# Changing a minibinder against a bacterial histidine kinase domain-containing protein

The target is a bacterial histidine kinase domain-containing protein.

Target sequence: MRFEREVLAILDREKERLGRELHDGLCQTLAGISALSATLARKLARPGATTDDQTAQTAAADAAAEIALLLNEAIGEARDMARGLGAVGLSEGGLETALADLALDVRHLFRVSCAFACDQPLGRLDPEAERHLFRIAQEAVNNAVAHGKARRIEIRLGAQGGEGVLTVLDNGVGMPESQRPPDGIGLHNMTYRARLIGGRIEVRRRSRGGTTVLCAFPLSGRIDACETP

Starting binder: GRAREAFEYLMRLFRDFRRYYRDFEREAGRALELLAELQRPSPSSEEERARQAWLLDELQDSLRQLRRIARKMERVIEAIAEAMDELAQ

In silico complex, binder last:
């Protein structure tokens, strides 16, 4: 009875999130990618399409690069859906595993150096807190890649002064002032999530480029970490 | 009872989605490797044209598989949404 009610409460939360993150573009994106691939194959199979092998090679490489970019976007959508449904799946590996996976995904998807470092293990946090912290990191990384043109990103998780600290640091060219969201939706979302876990967000821009996003959060709501067997 | 059956159904749907996502991730990695091979510079030749044709054929097969997996993922999400709506009534 209590177990079933707890799982149903989790599922009710995911139902609302599922409604906001409807997967309506993944198959359409993949269909577009398939059409581009078929067009390229047809062009390269045509007699006399080009007699210059270097020109055909350049065109194929350019088309392949465009297709890879679109496929990386589709992979990101699929991962977002999996993570959105993974309120149960996040509990499998916890926040540290999820942040490590995020860093790996960023390296693979965007060809950006991205590393995760855990200064000291925090143990398991409340699952809701873990979810919000992950979304904060994801938003910060997305900003670094999409707007900052970062070449290097570092995600850090640790503790300082009795608080947990999540840091996302990049070395991009910085977010131009003209690219700041007009109403601060990205910053508001991160700030909102931090408040939900009793924490706070600080965003610092460096004059030479790059951004640091820091989320400080209380460890007092931590689910006691089970001593590892 | 009826609540236990609905819960078990939902848990199966979540497990199915995670399985399809792992399949998607693996196949997408293969497609990215094929695309990386298509981007590699190489001397022009008949062999290069044959290699590109082969890679594109493999890529089309991989993309067909990705579309199949994506449709399964979409169907599971729709089934989850429907099951949650039924429970809310």
């Amino acid at each position: 009875m209590r177990f079933e009610r707890e799982v149903l409460a989790i599922l009710d939360r995911e139902k609302e999130r599922l409604g906001r993150e409807l997967h309506d573009g993944l198959c359409q994106t993949l269909a577009g990618i398939s059409a581009l691939s078929a067009t390229l194959a047809r062009k390269l199979a045509r007699p006399g399409a080009t007699t210059d092998d270097q020109t055909a090679q350049t065109a194929a490489a350019d088309a392949a690069a465009e297709i890879a970019l679109l496929l990386n976007e589709a992979i990101g959508e699929a991962r977002d859906m999996a993570r959105g449904l993974g309120a149960v799946g996040l509990s499998e590996g916890g926040l540290e595993t999820a942040l490590a996976d995020l860093a790996l995904d960023v390296r693979h998807l965007f060809r950006v150096s991205c590393a995760f470092a855990c200064d000291q293990p925090l143990g398991r946090l409340d699952p809701e807190a873990e979810r919000h912290l992950f979304r904060i990191a994801q938003e910060a990384v997305n900003n670094a890649v999409a707007h900052g043109k970062a070449r290097r990103i570092e995600i850090r998780l640790g503790a300082q002064g009795g608080e947990g600290v999540l840091t996302v640091l990049d070395n991009g060219v910085g977010m131009p002032e003209s690219q700041r969201p007009p109403d601060g939706i990205g910053l508001h979302n991160m700030t909102y999530r931090a408040r939900l876990i009793g924490g706070r967000i600080e965003v610092r821009r460096r004059s030479r480029g790059g951004t640091t996003v820091l989320c400080a959060f209380p460890l007092s709501g931590r689910i006691d970490a089970c001593e590892t067997p | 009872g009826r609540a236990r059956e609905a819960f078990e159904y939902l848990m199966r749907l979540f497990r199915d989605f995670r399985r399809y996502y792992r399949d998607f991730e693996r196949e997408a990695g293969r497609a990215l490797e094929l695309l990386a091979e298509l981007q590699r510079p190489s001397p022009s030749s008949e062999e290069e044209r044959a290699r590109q044709a082969w890679l594109l054929d493999e890529l089309q097969d991989s993309l067909r598989q990705l579309r199949r997996i994506a449709r399964k993922m979409e169907r599971v999400i729709e089934a989850i949404a429907e099951a949650m709506d039924e429970l809310a009534q």

Every structure here is predicted, and every outcome comes from a computed score, not a measurement.

## Mutant 1: R49L

R49, in the binder's second helix, only grazes target D53. With leucine in its place, predicted binding is essentially unchanged, so the starting design stays.

L49 makes no lasting contact with the target. Elsewhere, binder L87 picks up target L8, while binder I77 loses target L18. The arginine probably contributes too little in this design for its charge to be missed.

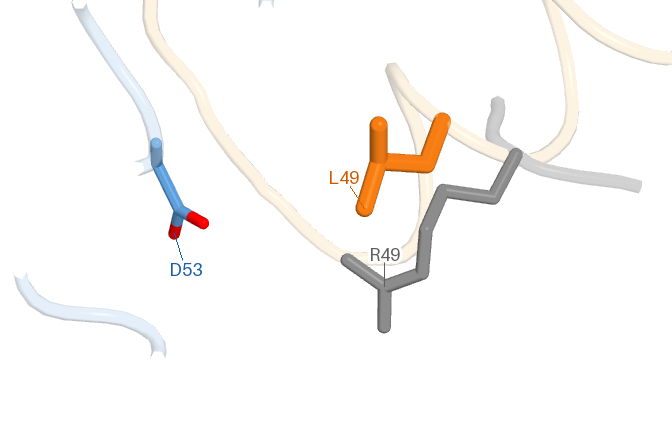
R49L beside target D53, with the old side chain in gray, the new one in orange and the target in blue. Each close-up shows one of several predicted models, with close polar atoms joined by dashes; a bond that most other predictions lack is treated as absent in the text.

## Mutant 2: Q52H, R71I

Both positions lie in the second helix, where Q52 brushes target L44 and Q57, and R71 just reaches target C27. Computed binding drops sharply, and the pair is discarded.

The mutant cannot be placed reliably on the target. Such light original contacts do not explain the loss, and neither change can be blamed separately.

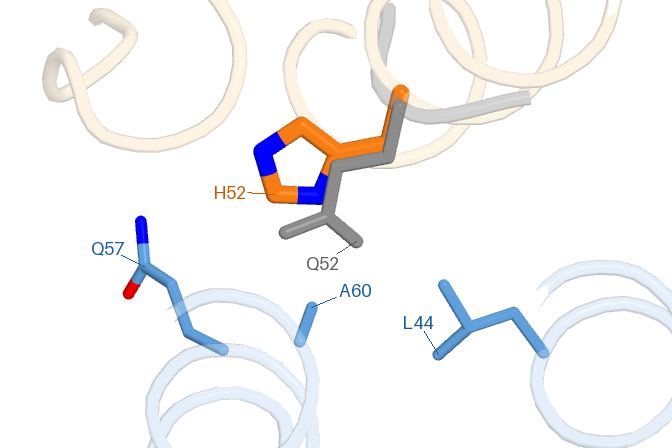
Q52H laid onto the earlier design's pose, with target L44, Q57 and A60.

## Mutant 3: A28V, L35I, S45A, A70M

In the binder's first helix, A28 rests on target I75, and L35 on target A64, I67 and A68. Loop residue S45 has no regular partner, while A70 in the second helix meets target L26. This mutant is predicted to bind far more weakly than the starting design and is dropped.

No dependable pose emerges. Valine and methionine may crowd places where alanine fits, and beta-branched valine and isoleucine suit helices less well than the residues they replace, but four simultaneous changes leave the cause open.

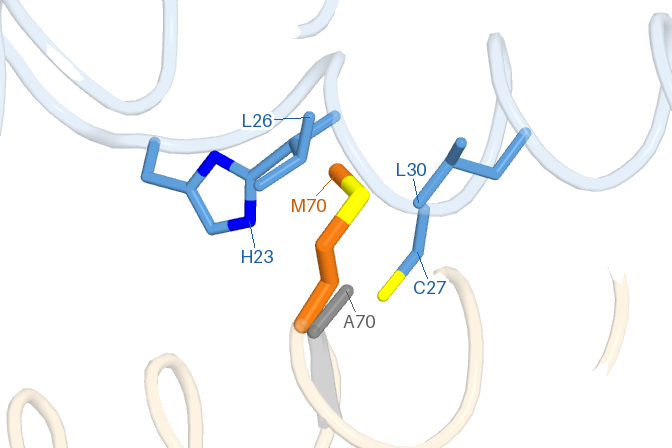
A70M overlaid on the earlier design's pose, near target H23, L26, C27 and L30.

## Mutant 4: E46P, L63V, R67E, A81Y

All four changes fall in the second helix. L63 touches target I33, R67 lies against target L30 and A31, and neither E46 nor A81 has a stable contact. Together they are predicted to improve binding, making this the best design so far, and all four are carried forward.

V63 touches both I33 and S34 of the target, whereas E67 only skims target L30, A31 and S34. Y81 leans on target K15 and hydrogen-bonds to the backbone of K15 and G19. Binder F24 also gains target A74. P46 has no steady partner and sits at the start of the helix, where proline is usually tolerated. The tyrosine contacts or a neater fit at 63 could account for the gain, though no change is tested alone.

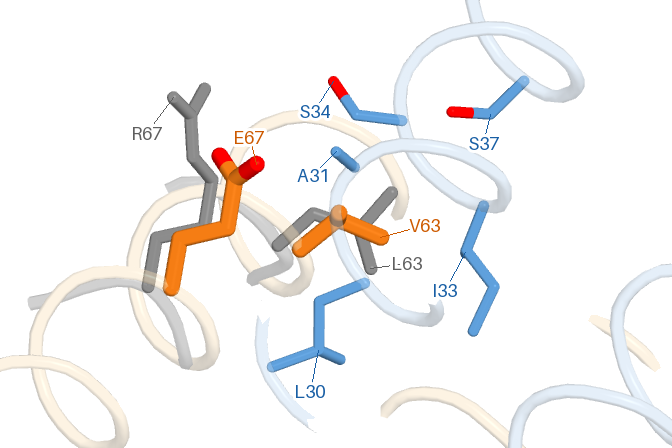
L63V and R67E with target L30, A31, I33, S34 and S37, the old binder laid onto the new pose.

## Mutant 5: L35V, V63N

Binder L35 covers target A64, I67 and A68, and binder V63 sits against target I33 and S34. The double mutant is far inferior by the score to the best design so far and is not kept.

V35 retains the same three partners. N63 still touches target I33 and adds a hydrogen bond to the backbone of target L30. Other contacts appear, including a hydrogen bond from binder Y21 to target R79, but binder F24 loses target I75. New hydrogen bonds need not mean a better design: burying an amide beside isoleucine may cost more than it returns, and the shorter valine may fill its patch less well.

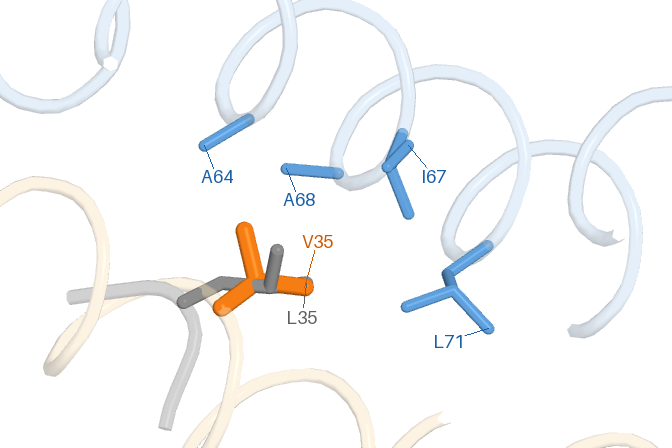
L35V among target A64, I67, A68 and L71.

## Mutant 6: A28S, V63Y, M84Q, A88L

On the binder, A28 contacts target I75, V63 contacts target I33 and S34, and M84 lies along target K15. A88 has no consistent partner. Predicted binding is reduced, so mutant 4 remains the best design so far.

S28 stays on target I75, and Y63 keeps its neighbors while adding packing and a hydrogen bond with target S37. Q84 moves to target L109, L88 finds no partner, and binder F24 loses target A74. Putting polar groups at two nonpolar contacts, 28 and 84, may outweigh anything the tyrosine adds, although its bulk could also be a cost.

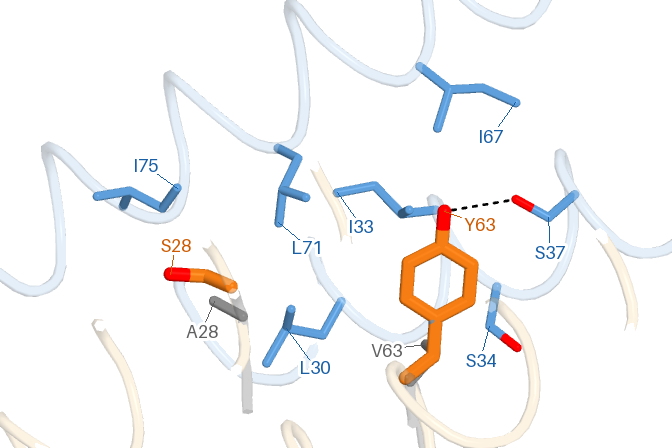
V63Y and A28S, with target residues including I33, S34, S37 and I75.

## Mutant 7: Q39H

Q39, near the end of the first helix, lies against target A64 and A65. Histidine here is predicted to impair binding severely, and the glutamine stays.

The prediction gives no trustworthy placement, so new contacts cannot be read from it. As a single change, it does show that the position is sensitive. A flexible glutamine may settle against two small alanines in a way that a rigid ring cannot.

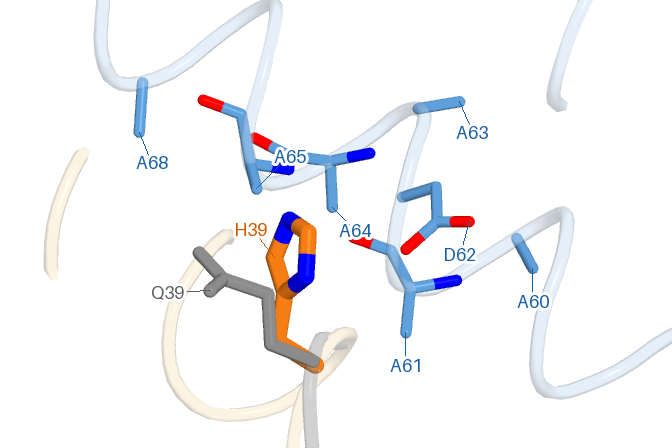
Q39H placed on the earlier design's pose, with nearby target residues including A61, A64, A65 and A68.

## Mutant 8: I77E

In the best design so far, I77 of the second helix touches target L22. Computed binding goes up with glutamate, and the change is carried forward.

E77 lies against target M81. Binder R18 and Y21 both gain target L90, and R18 forms a salt bridge with target D105, while binder Y81 gives up its hydrogen bond to the target K15 backbone. The glutamate makes no salt bridge itself, so the benefit may be indirect, through a small adjustment that engages the first helix better.

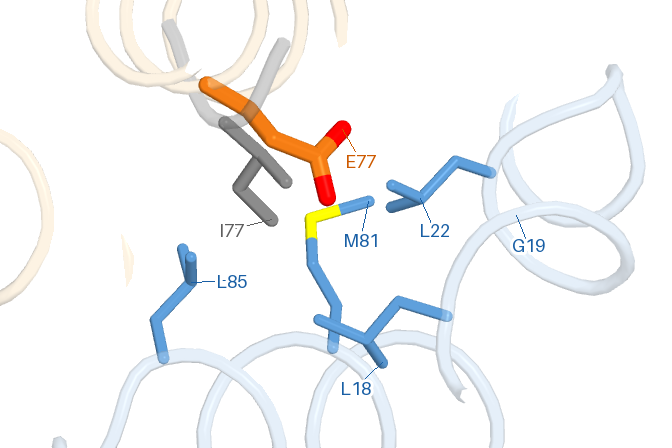
I77E with target L18, G19, L22, M81 and L85.

## Mutant 9: L66Y

L66, midway along the second helix, presses against target L30. The tyrosine mutant is predicted to bind much more weakly than mutant 8 and is set aside.

Its position on the target is uncertain. One plausible reading is that this leucine-to-leucine contact leaves no room for a larger ring with a polar tip.

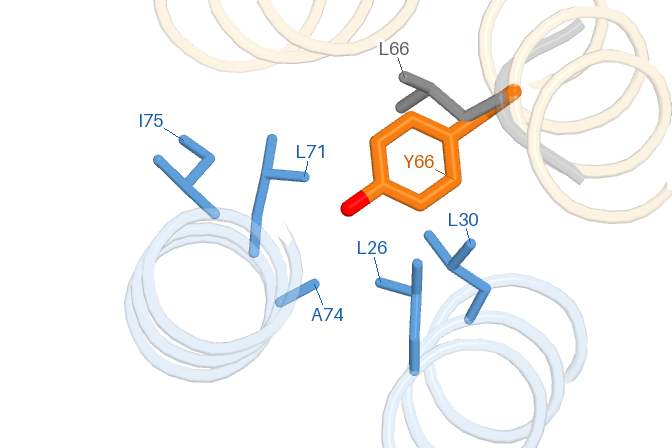
L66Y superimposed on the earlier design's pose, with target L26, L30, L71, A74 and I75.

## Mutant 10: Y21R

Y21 in the first helix spreads over target A78, R79, A82 and L90. Replacing it with arginine sends computed binding far down, so the tyrosine is retained.

The pose shifts, and R21 holds only target A78 and A82. Binder R18 loses target L90 and D105, and the salt bridge from binder R4 to target E139 disappears, although binder L32 gains target N72. The ring probably supplies a broad packing surface that arginine cannot, and a positive charge near target R79 may add repulsion.

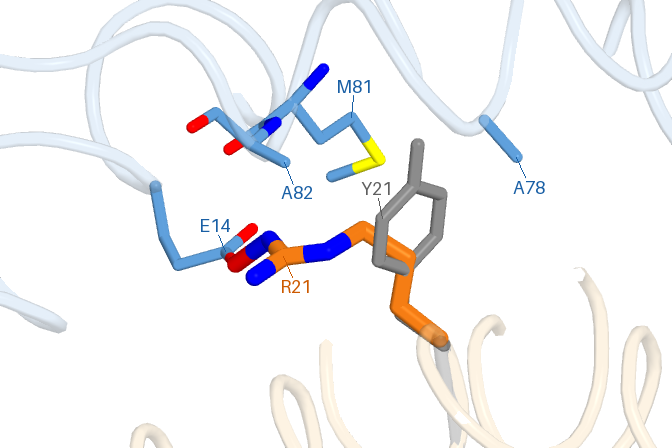
Y21R with target E14, A78, M81 and A82, the old binder overlaid on the new pose.

## Mutant 11: Y21H, E25A, L35A, A70L

Binder Y21 contacts target A78, R79, A82 and L90, L35 contacts target A64, I67 and A68, and A70 faces target L26. Binder E25 has no persistent contact. Predicted binding is greatly reduced, and none of the changes is kept.

The binder adopts a different pose, with H21 on target L22 and L26, A35 on target L36, and L70 on target A74. A25 remains unengaged. Shrinking two packing residues while enlarging a small one probably spoils the match between the surfaces, though their separate effects are unknown.

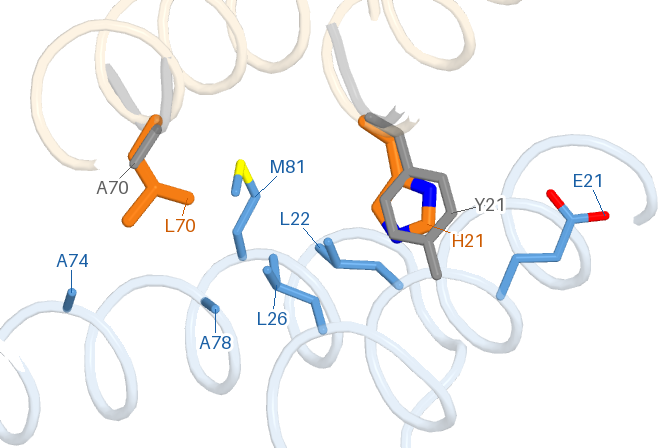
Y21H and A70L with target residues including L22, L26 and A74, the old binder laid onto the new pose.

## Mutant 12: Q39Y, Y81D

Binder Q39 sits on target A64 and A65, and binder Y81 on target K15. By the score, this pair is far inferior to mutant 8, which remains the best design so far.

In a shifted pose, Y39 contacts target L36 and L40 and hydrogen-bonds to their backbone, while D81 forms a salt bridge with target K15. Binder F7 trades target F110 and N142 for V7 and L11, and binder R4 loses target E139. The new polar contacts look attractive but seem to come at the cost of displacing the binder. Given Q39H, the ring at 39 is a reasonable suspect.

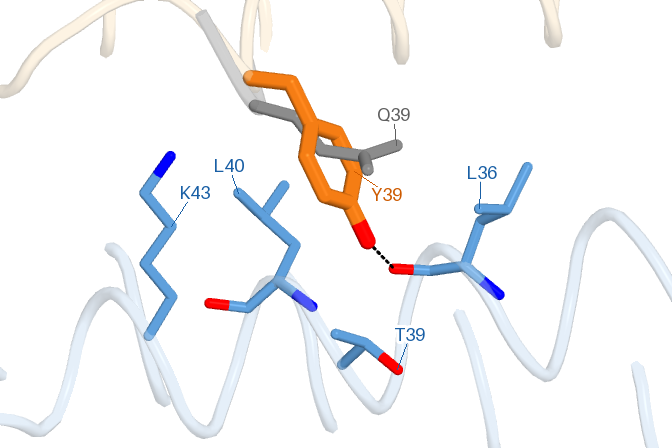
Q39Y with target L36, T39, L40 and K43, the old binder superimposed on the new pose.

## Mutant 13: F7M, L56A

F7 in the first helix touches target F110 and N142, and L56 in the second touches target L40, A41 and L44. This mutant is predicted to bind more tightly and becomes the best design so far, with both changes carried forward.

M7 keeps only target F110, and A56 only target A41. Other binder residues gain, however: the S42 backbone hydrogen-bonds to target Q57, A53 meets target L44, and L59 meets target S37. Trimming position 56 may let this end of the binder settle closer, but the methionine could contribute as well.

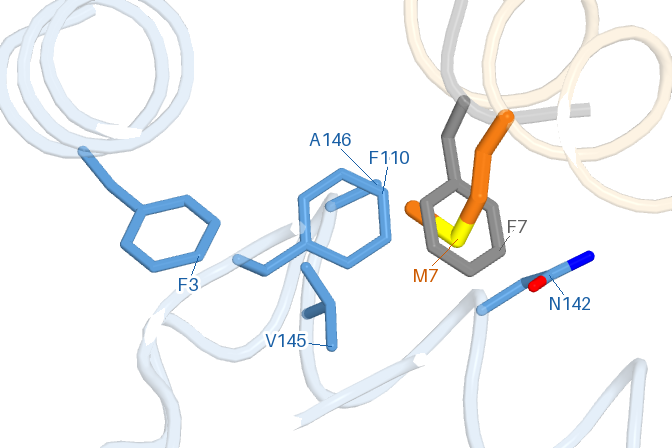
F7M with target F3, F110, N142, V145 and A146.

## Mutant 14: Q39Y, R49L, Q52R, E67Q

In the best design so far, binder Q39 rests on target A64 and A65, and R49 forms a salt bridge with target D53. Binder Q52 touches target L44, and E67 hydrogen-bonds to target S34. The combination is predicted to impair binding heavily and is rejected.

The pose shifts and Y39 lands on target A61. L49 and R52 only graze target L44, and Q67 lacks the hydrogen bond. Binder R18 also loses target D105, and binder S44 loses target D53. A ring at 39 again accompanies a large loss, but the missing polar contacts may matter too. R49L was neutral in mutant 1, where it had no salt bridge to break, so that result may not transfer.

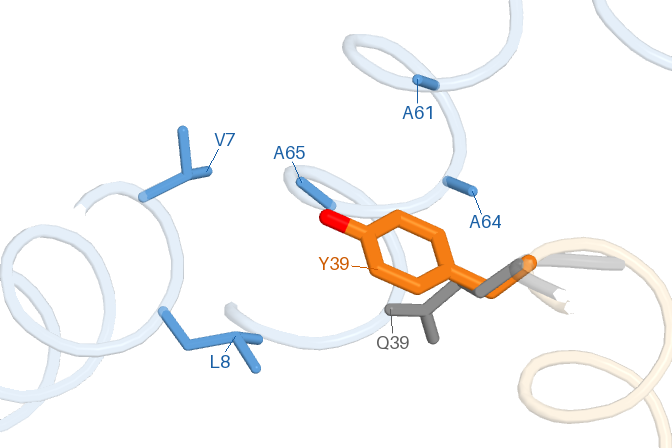
Q39Y with target residues including A61, A64 and A65, the old binder laid onto the new pose.

## Mutant 15: E74Q

E74 in the second helix lies against target C27. Glutamine leaves predicted binding about the same, and the change is not adopted.

Q74 touches target C27 only lightly, and binder R18 loses its salt bridge with target D105. This suggests that neither the charge at 74 nor that bridge is decisive.

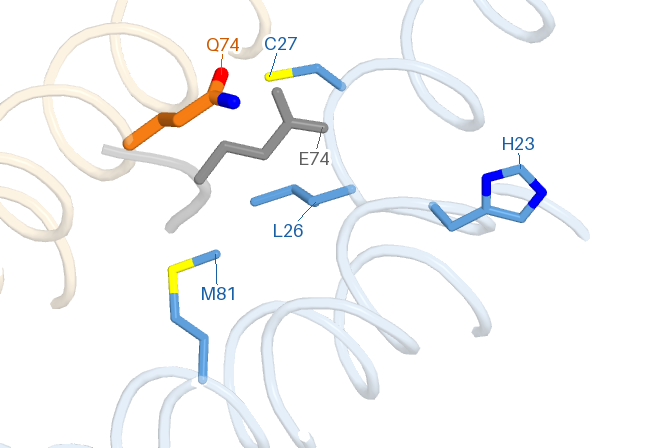
E74Q with target H23, L26, C27 and M81.

## The overall best design

Mutant 13 is the best overall and is far superior to the starting design by the score. It carries F7M, E46P, L56A, L63V, R67E, I77E and A81Y, and its interface is predicted with confidence.

Final sequence: GRAREAMEYLMRLFRDFRRYYRDFEREAGRALELLAELQRPSPSSPEERARQAWLADELQDSVRQLERIARKMERVEEAIYEAMDELAQ

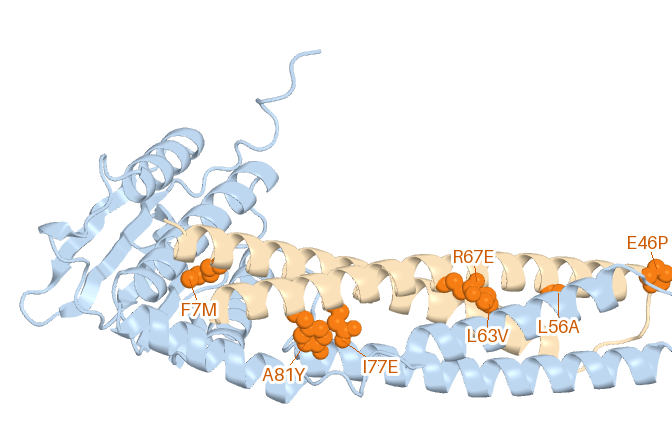
The whole final complex, with the target in pale blue, the binder in pale orange and side chains that differ from the start as orange spheres.

## What this target wants from a binder

The predictions favor a long, mostly nonpolar face across two helices. On the first, binder F14 and F17 cover target L85, Y21 spans target A78, R79 and A82, and F24 bridges target L26, L30 and I75. Binder A28, L32 and L35 continue the strip toward target A64. Tyrosine is preferred to arginine at 21, and flexible glutamine to histidine at 39.

On the second helix, the favored designs have small or medium nonpolar side chains: A56 against target A41, V63 against target I33, L66 against target L30 and A70 against target L26. Glutamate is preferred to isoleucine at 77. Polar contacts supplement this packing, joining binder R18, S42, R49, E67 and D85 to target D105, Q57, D53, S34 and K15, respectively.

The predictions argue most clearly against rings at binder position 39, tyrosine at 66 and arginine at 21. Replacing L35, enlarging A28 or A70, and putting a polar group at 63 also look unfavorable, though these occur only in combinations. Overall, they favor side chains that preserve the fit of both helices over an extra hydrogen bond or salt bridge that comes with a displaced binder.